Researcher: A lone tyrosine stands out on a largely polar, helical patch of our target, an XRE family transcriptional regulator from Cyanophyceae. The binder is an antibody Fv.

The target sequence is: MLMDVVRQIKVTIPDLSQKIKEAREKDGRSVQVLATSAGISTAYWYQIEQEKRQWISEETLRGIEQALGLDLGVRFDD

The starting design is: VH: QVQLVQSGAEVKKPGASVKVSCKASGYTFTDHEINWMRQAPGQGLEWMGWILTGFDSTKYADKFQGRVTFTLDTSISTAYMELSRLRSDDTAVYYCARLDLGEHGEAYWGQGTLVTVSS VL: DVVMTQSPLSLPVTLGQPASISCRSSQSLLVNNRLNFLHWYLQKPGQSPQLLIYKASNRASGVPDRFSGSGSGTDFTLKISRVEAEDVGVYYCMQSYYEPLTFGQGTKLEIK

Here is the predicted structure of the unmutated complex.
Amino acid sequence: MLMDVVRQIKVTIPDLSQKIKEAREKDGRSVQVLATSAGISTAYWYQIEQEKRQWISEETLRGIEQALGLDLGVRFDD
Amino acid sequence: QVQLVQSGAEVKKPGASVKVSCKASGYTFTDHEINWMRQAPGQGLEWMGWILTGFDSTKYADKFQGRVTFTLDTSISTAYMELSRLRSDDTAVYYCARLDLGEHGEAYWGQGTLVTVSS
Amino acid sequence: DVVMTQSPLSLPVTLGQPASISCRSSQSLLVNNRLNFLHWYLQKPGQSPQLLIYKASNRASGVPDRFSGSGSGTDFTLKISRVEAEDVGVYYCMQSYYEPLTFGQGTKLEIK
Repeated sequence: MLMDVVRQIKVTIPDLSQKIKEAREKDGRSVQVLATSAGISTAYWYQIEQEKRQWISEETLRGIEQALGLDLGVRFDD
Repeated sequence: QVQLVQSGAEVKKPGASVKVSCKASGYTFTDHEINWMRQAPGQGLEWMGWILTGFDSTKYADKFQGRVTFTLDTSISTAYMELSRLRSDDTAVYYCARLDLGEHGEAYWGQGTLVTVSS
Repeated sequence: DVVMTQSPLSLPVTLGQPASISCRSSQSLLVNNRLNFLHWYLQKPGQSPQLLIYKASNRASGVPDRFSGSGSGTDFTLKISRVEAEDVGVYYCMQSYYEPLTFGQGTKLEIK
């Protein structure tokens, strides 16, 4: 049986929560629609905007980007 | 049980202000927005905006921008709506509501607060 | 703003008969090709609005199964299979797709 060893990589993005909030405010659609499109709850979307989460997954970030129709500029360099 | 209980009816003169309270119970107050609507006598419903129970986030409908202010007292799970420079066509029943219609359909409305603006 | 148009505005119905209310939106309310952010409320005389149907076709908790919703995009229908005395009031459709949230004009259901 093979054993995998895993290391997590975190990327710190200045003002990500504010960028998401500003994009939502310009969008005109309700947060309920945006969160549904991103595959997350409205409560979770608000928590992200309010910086109540220490981190979010790449999947969540890409869902938010897809919902807003934009690139938030987050890259995982290697 | 989720419940929103509003302050009592108010009679005001034109030019005055009114502040309506909305006390929430039965849920985590800080995780939800509170919407405000009004209904003039014999008329339909009109959305005034919302406040996210986080202190810095509000949305006001354009019609009310500059006259309405939403605030919170999270220590007592209470939202407030203040409408200034009242005029006779502001006579209405004012409602607060928690509207969670995206994932699981839940809507909780306060009992309404009649504000009468008499000239 | 999204304009919501209800028809009819006045709906007299004989007890036990079906009723149908139409709601048309000036813009599509469809998300992910399956979810419509269109909701139905009943406001009984002297009461706050109560949710009947959310996202076009989902019955809210405690709502009798004689209420059903259908439609997609811009055209929506609320049906009551057999009207009861307690169904009297004003029915509103509401969209939550765009801000500002907007309501139809209301349909007053009365027993004749």

Modeller: All structures and effects on binding here are computed, not measured. HC and LC mark the binder's heavy and light chains, each numbered sequentially, and unmarked residues are the target's.

Researcher: What does LC S96K do?

Modeller: It is predicted to be harmful. A long, positively charged side chain replaces a small serine in CDR-L3, but neither design docks reliably, so contacts offer no explanation. The starting design remains the incumbent.

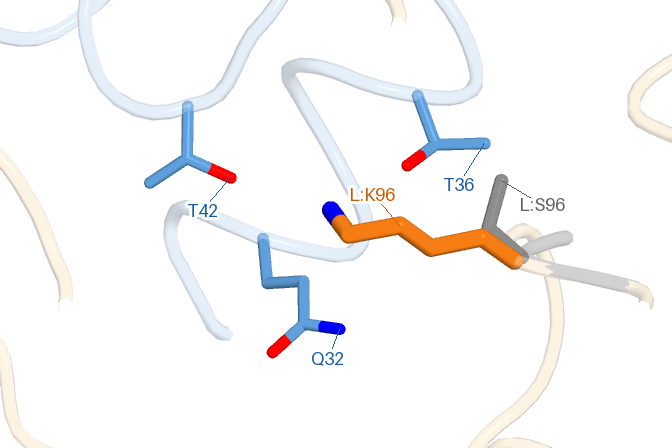
LC S96K is overlaid near Gln32, Thr36 and Thr42, with the old side chain gray, the new one orange and target residues blue. In every panel, a dashed line is a polar contact in that particular model; some don't hold up in repeat predictions, and the text doesn't count them.

Researcher: And HC E103I with LC Y98F?

Modeller: Predicted binding is about the same. Both positions become more hydrophobic, with HC Ile103 resting against Ile40 and LC Phe98 against Arg29. These contacts bring no clear advantage, and neither mutation is kept.

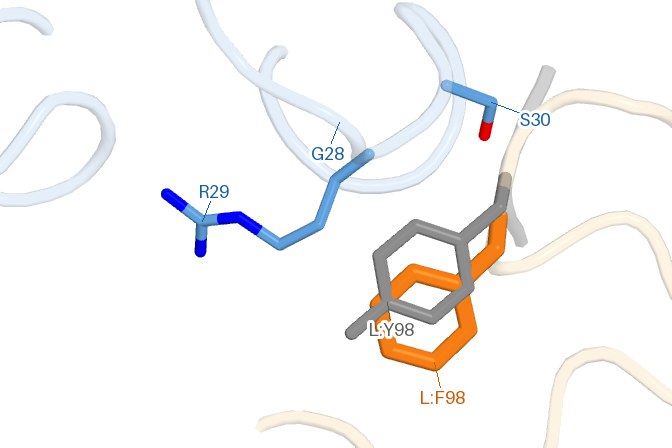
LC Y98F is shown beside Gly28, Arg29 and Ser30.

Researcher: What about HC D100Y/L101D with LC F37Y?

Modeller: The predicted effect is negative. CDR-H3 gains a ring and has its charge moved along, while CDR-L1 gains a hydroxyl. Without a dependable pose, the cause is unclear.

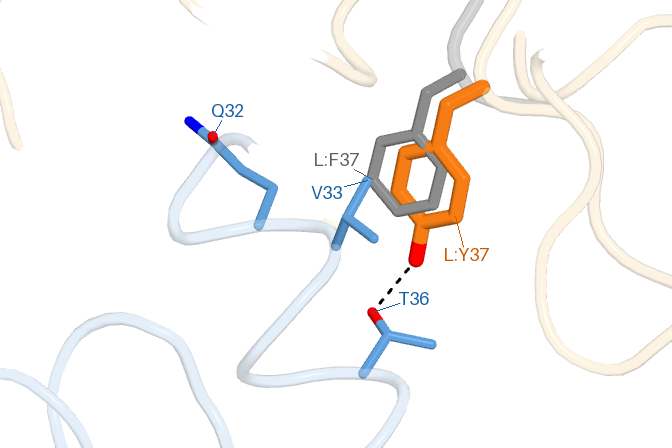
LC F37Y appears with Gln32, Val33 and Thr36.

Researcher: HC L52I with LC Y98P?

Modeller: This mutant is expected to be a weaker binder. Isoleucine branches nearer the backbone and proline restricts loop shape, but the docking is too uncertain to blame either.

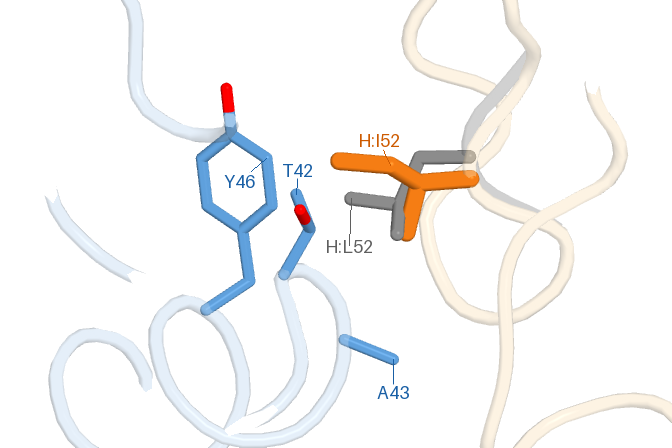
HC L52I is overlaid near Thr42, Ala43 and Tyr46.

Researcher: How does HC L99T fare?

Modeller: It is predicted to bind far more tightly and becomes the incumbent. The antibody now has a defined pose, yet HC Thr99 makes no lasting contact with the target. The effect may be indirect, perhaps through the shape of CDR-H3 in this particular sequence.

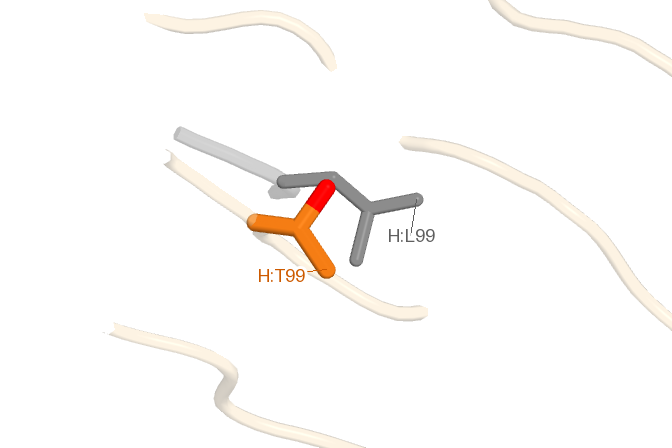
HC L99T is shown with no target residue close enough to draw.

Researcher: HC G102Y with LC N32G/Y98H?

Modeller: Predicted binding is far weaker. In the incumbent, HC Gly102 grazes Gln32 and Thr36, LC Asn32 hydrogen-bonds to the Thr36 backbone, and LC Tyr98 lies against Arg29. The mutant has no reliable pose. Crowding by the new tyrosine or loss of the asparagine's bond could contribute.

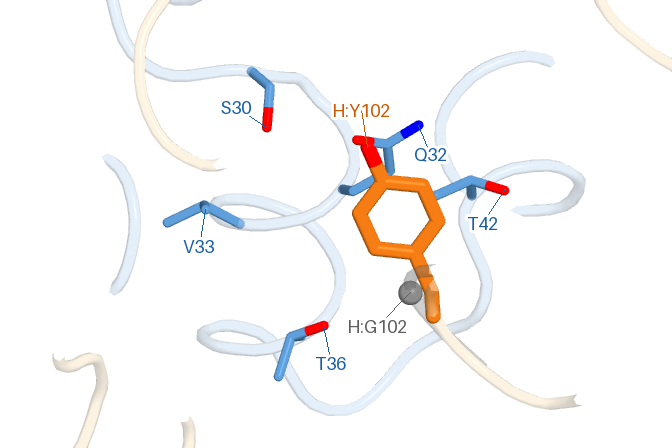
HC G102Y is laid onto the incumbent's pose near Gln32, Thr36 and Thr42.

Researcher: What about HC G102E alone?

Modeller: It is predicted to be very harmful. Glycine's light touch on Gln32 and Thr36 gives way to uncertain docking. In this background, the loop may need glycine's flexibility or lack a way to accommodate the charge.

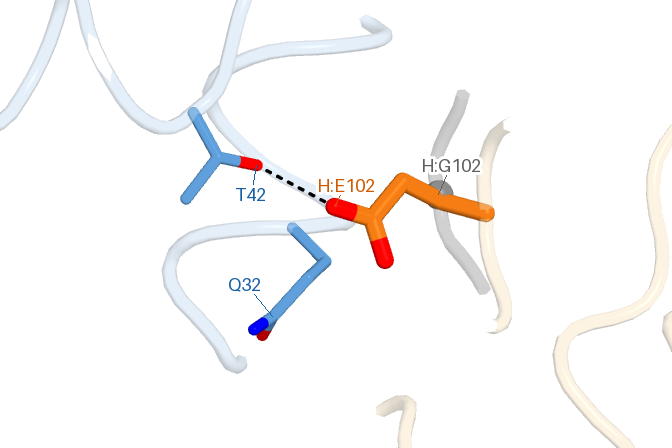
HC G102E appears beside Gln32 and Thr42.

Researcher: And HC S57I?

Modeller: It is predicted to bind more weakly. In CDR-H2, serine only brushes Gln50, whereas isoleucine packs against it. The added contact does not explain the decline, and it cautions against judging by packing alone.

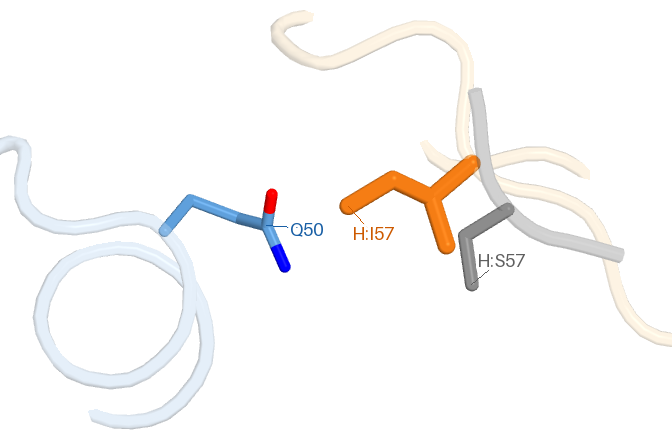
HC S57I is shown next to Gln50.

Researcher: HC E33W with LC F37V?

Modeller: The predicted effect is strongly negative. HC Glu33 sits just within reach of Gln32 and Tyr46, while LC Phe37 covers Gln32, Val33 and Thr36. The mutant loses its defined pose. Tryptophan may be too bulky, or valine too small to replace the ring.

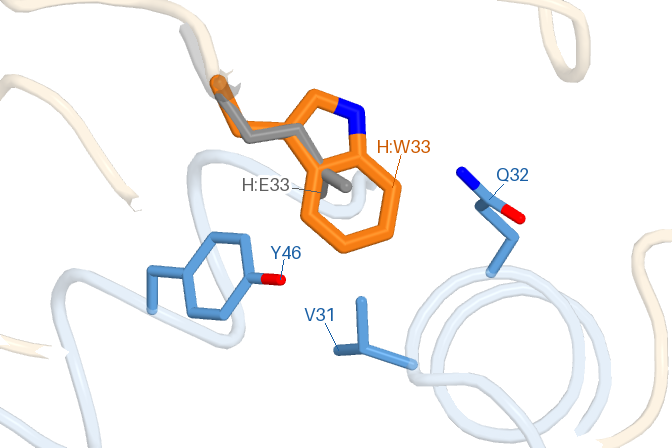
HC E33W is laid onto the incumbent's pose near Val31, Gln32 and Tyr46.

Researcher: What happens with LC N32Y/S96V?

Modeller: It is expected to be a much weaker binder. The incumbent bonds to the Thr36 backbone through LC Asn32, and to Ser30 through the backbone of LC Ser96. The mutant cannot be placed reliably, possibly because larger side chains disturb that close polar fit.

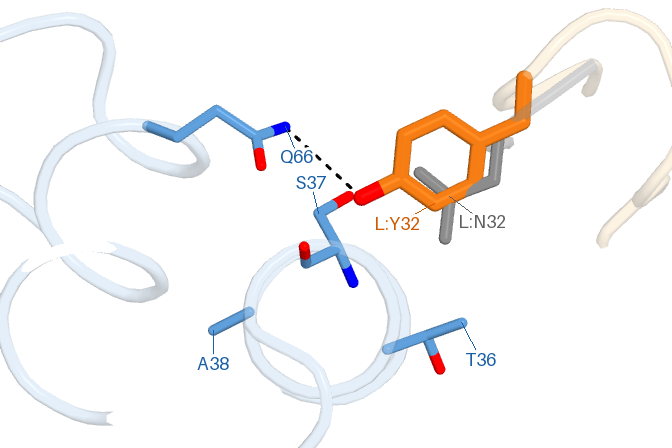
LC N32Y appears with Thr36, Ser37, Ala38 and Gln66.

Researcher: HC F55Y/D100Y with LC S96G?

Modeller: The set is predicted to be harmless, with no real gain, and is not kept. The pose shifts: the ring at HC 55 stays on Gln50 but trades Lys52 for Lys21. HC Tyr100 packs against Val31, Gln32 and Tyr46, where aspartate has no stable contact. LC Gly96 retains the backbone bond to Ser30, but LC Tyr97 loses one, perhaps offsetting the new packing.

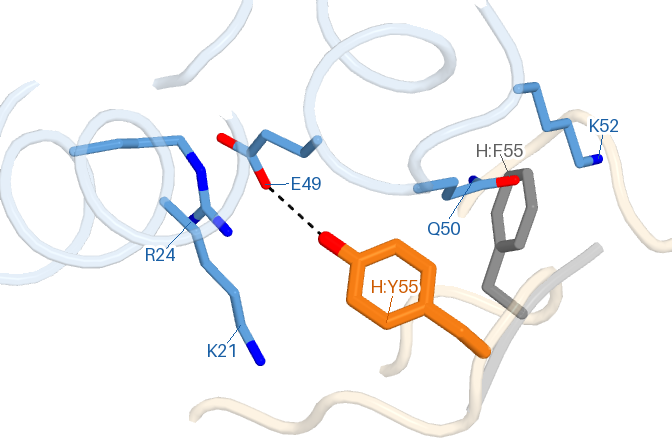
HC F55Y is shown among Lys21, Gln50 and Lys52.

Researcher: HC S57I/G102E with LC S96K?

Modeller: The combination is predicted to be helpful and becomes the incumbent. HC Ile57 packs against Gln50 and HC Glu102 against Gln32, where their predecessors only skim the target. LC Lys96 keeps the backbone bond to Ser30 and also reaches Gln32, which gains a hydrogen bond from HC Glu33.

Each mutation alone is predicted to be harmful, LC S96K in the starting background, so they seem to depend on context. The glutamate and lysine may balance each other's charge around Gln32, though no mutant isolates that pair.

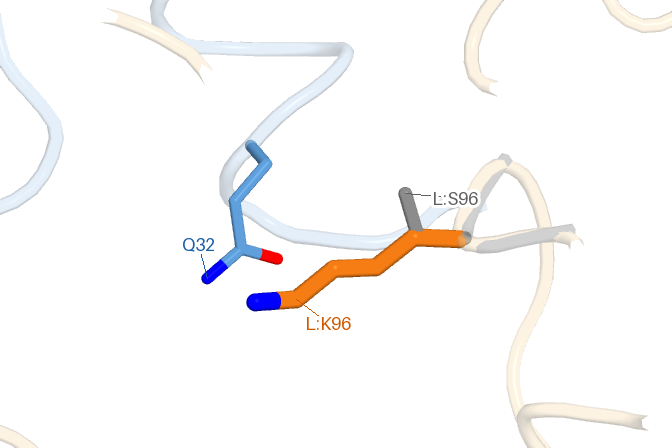
LC S96K is shown beside Gln32.

Researcher: What about HC E33F with LC Y97R?

Modeller: Predicted binding is much weaker. Phenylalanine cannot make HC Glu33's hydrogen bonds to Gln32 and Tyr46. Arginine replaces LC Tyr97, which lies against Arg29 and Val33 while its backbone bonds to Ser30, and may be repelled by Arg29. Either could explain why the mutant has no settled pose.

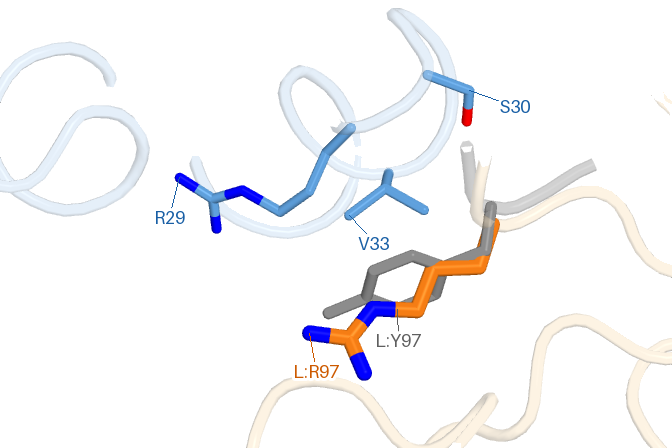
LC Y97R appears with Arg29, Ser30 and Val33.

Researcher: And HC F55Y/T99L?

Modeller: This mutant is predicted to bind more tightly and takes over as incumbent. HC Tyr55 keeps phenylalanine's packing against Gln50 and Lys52 but leaves Gln47. HC Glu103 gains a hydrogen bond to the Thr42 backbone, and LC Lys96 exchanges packing for a hydrogen bond with Gln32. HC 99 still has no persistent contact, and its threonine appears dispensable here. Neither mutation can be credited separately.

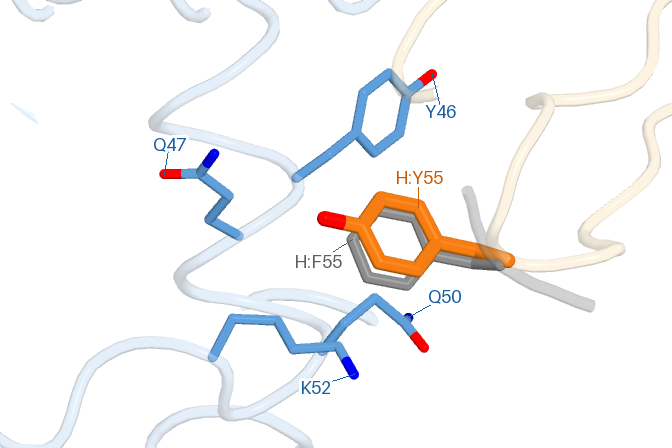
HC F55Y is shown with Tyr46, Gln47, Gln50 and Lys52.

Researcher: What does LC K96G do?

Modeller: The predicted effect is negative. Glycine preserves the backbone bond to Ser30 but loses the bond to Gln32. This suggests that the lysine side chain itself contributes in this setting, through that bond or through charge balance.

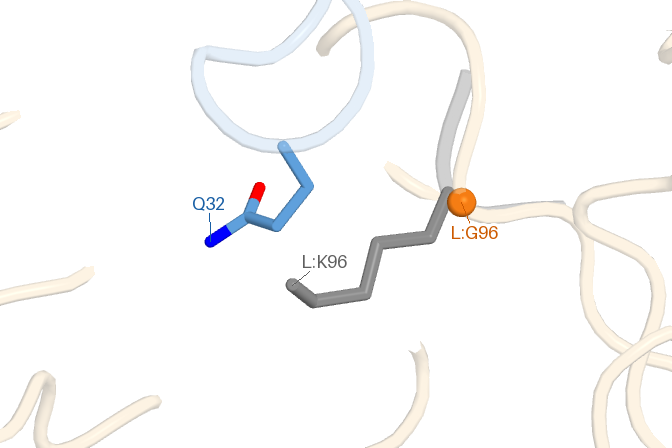
LC K96G appears next to Gln32.

Researcher: HC E33I/E103L with LC F37M?

Modeller: It is predicted to bind far more weakly. HC Ile33 rests on Thr42 instead of bonding to Gln32 and Tyr46. HC Leu103 gives up Ser41 and the Thr42 backbone for a glancing touch on Thr36, and LC Met37 retains only a faint contact with Val33. Although HC Tyr55 and HC Glu102 find new packing, LC Val31 and LC Asn32 let go of Thr36. Hydrophobic contact seems a poor substitute for this polar network.

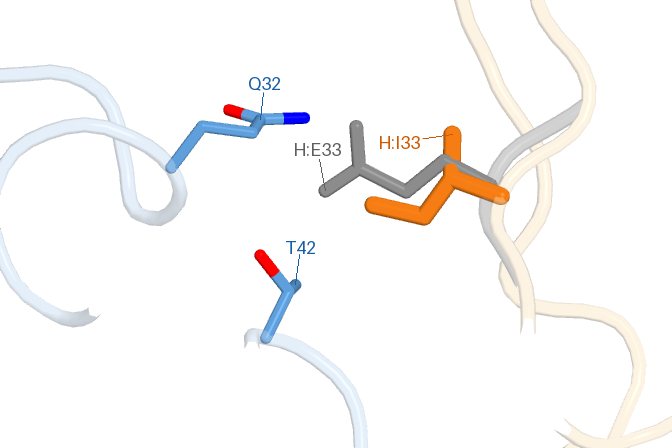
HC E33I is overlaid near Gln32 and Thr42.

Researcher: HC E103D with LC Y98Q?

Modeller: The pair is predicted to be very harmful. LC Gln98 loses the tyrosine's contact with Arg29, and the antibody docks differently. HC Asp103 leaves Ser41 and Thr42 to hydrogen-bond with Tyr44, Ser57 and Thr60, which apparently does not compensate for the original arrangement.

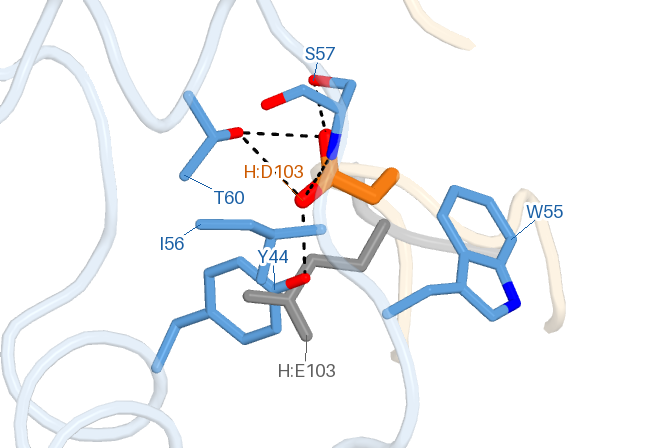
HC E103D is overlaid near Tyr44, Trp55, Ile56, Ser57 and Thr60.

Researcher: Which design comes out best overall?

Modeller: The incumbent, carrying HC F55Y/S57I/G102E and LC S96K, with HC 99 back to leucine. Its interface is confidently modelled, and predicted binding is far stronger than at the start.

Its sequence is: VH: QVQLVQSGAEVKKPGASVKVSCKASGYTFTDHEINWMRQAPGQGLEWMGWILTGYDITKYADKFQGRVTFTLDTSISTAYMELSRLRSDDTAVYYCARLDLEEHGEAYWGQGTLVTVSS VL: DVVMTQSPLSLPVTLGQPASISCRSSQSLLVNNRLNFLHWYLQKPGQSPQLLIYKASNRASGVPDRFSGSGSGTDFTLKISRVEAEDVGVYYCMQKYYEPLTFGQGTKLEIK

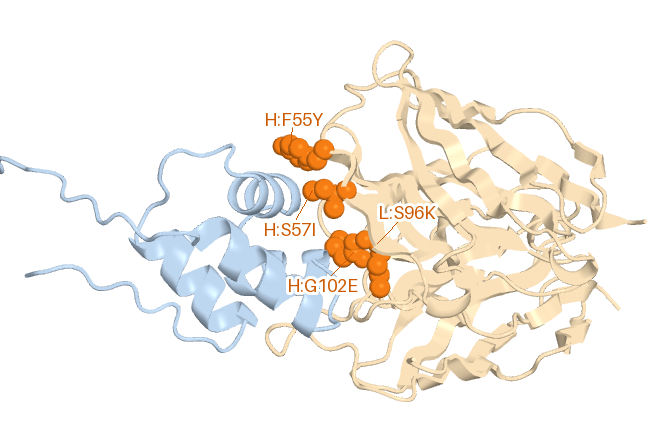
The whole complex shows the target in pale blue and the binder in pale orange, with side chains that differ from the start as orange spheres.

Researcher: What does this target want from a binder?

Modeller: The predictions favor polar partners around Gln32: HC Glu33, which also bonds to Tyr46, and LC Lys96 together with HC Glu102. They also favor HC Glu103 and LC Asn32, whose side chains bond to the target's backbone.

Around these, the modelled interface uses rings and hydrophobic side chains. HC Trp50 and HC Leu52 meet Tyr46, HC Tyr55 and HC Ile57 meet Gln50, and LC Val31 and LC Phe37 cover Val33 and Thr36. LC Tyr97 and LC Tyr98 lie against Arg29, while the CDR-L3 backbone holds Gly28 and Ser30.

The predictions disfavor hydrophobic replacements for HC Glu33, replacing LC Asn32, and removing those light-chain rings, though that evidence comes from combined mutations. They also disfavor introducing HC Ile57, HC Glu102 or LC Lys96 singly, while favoring them as a set.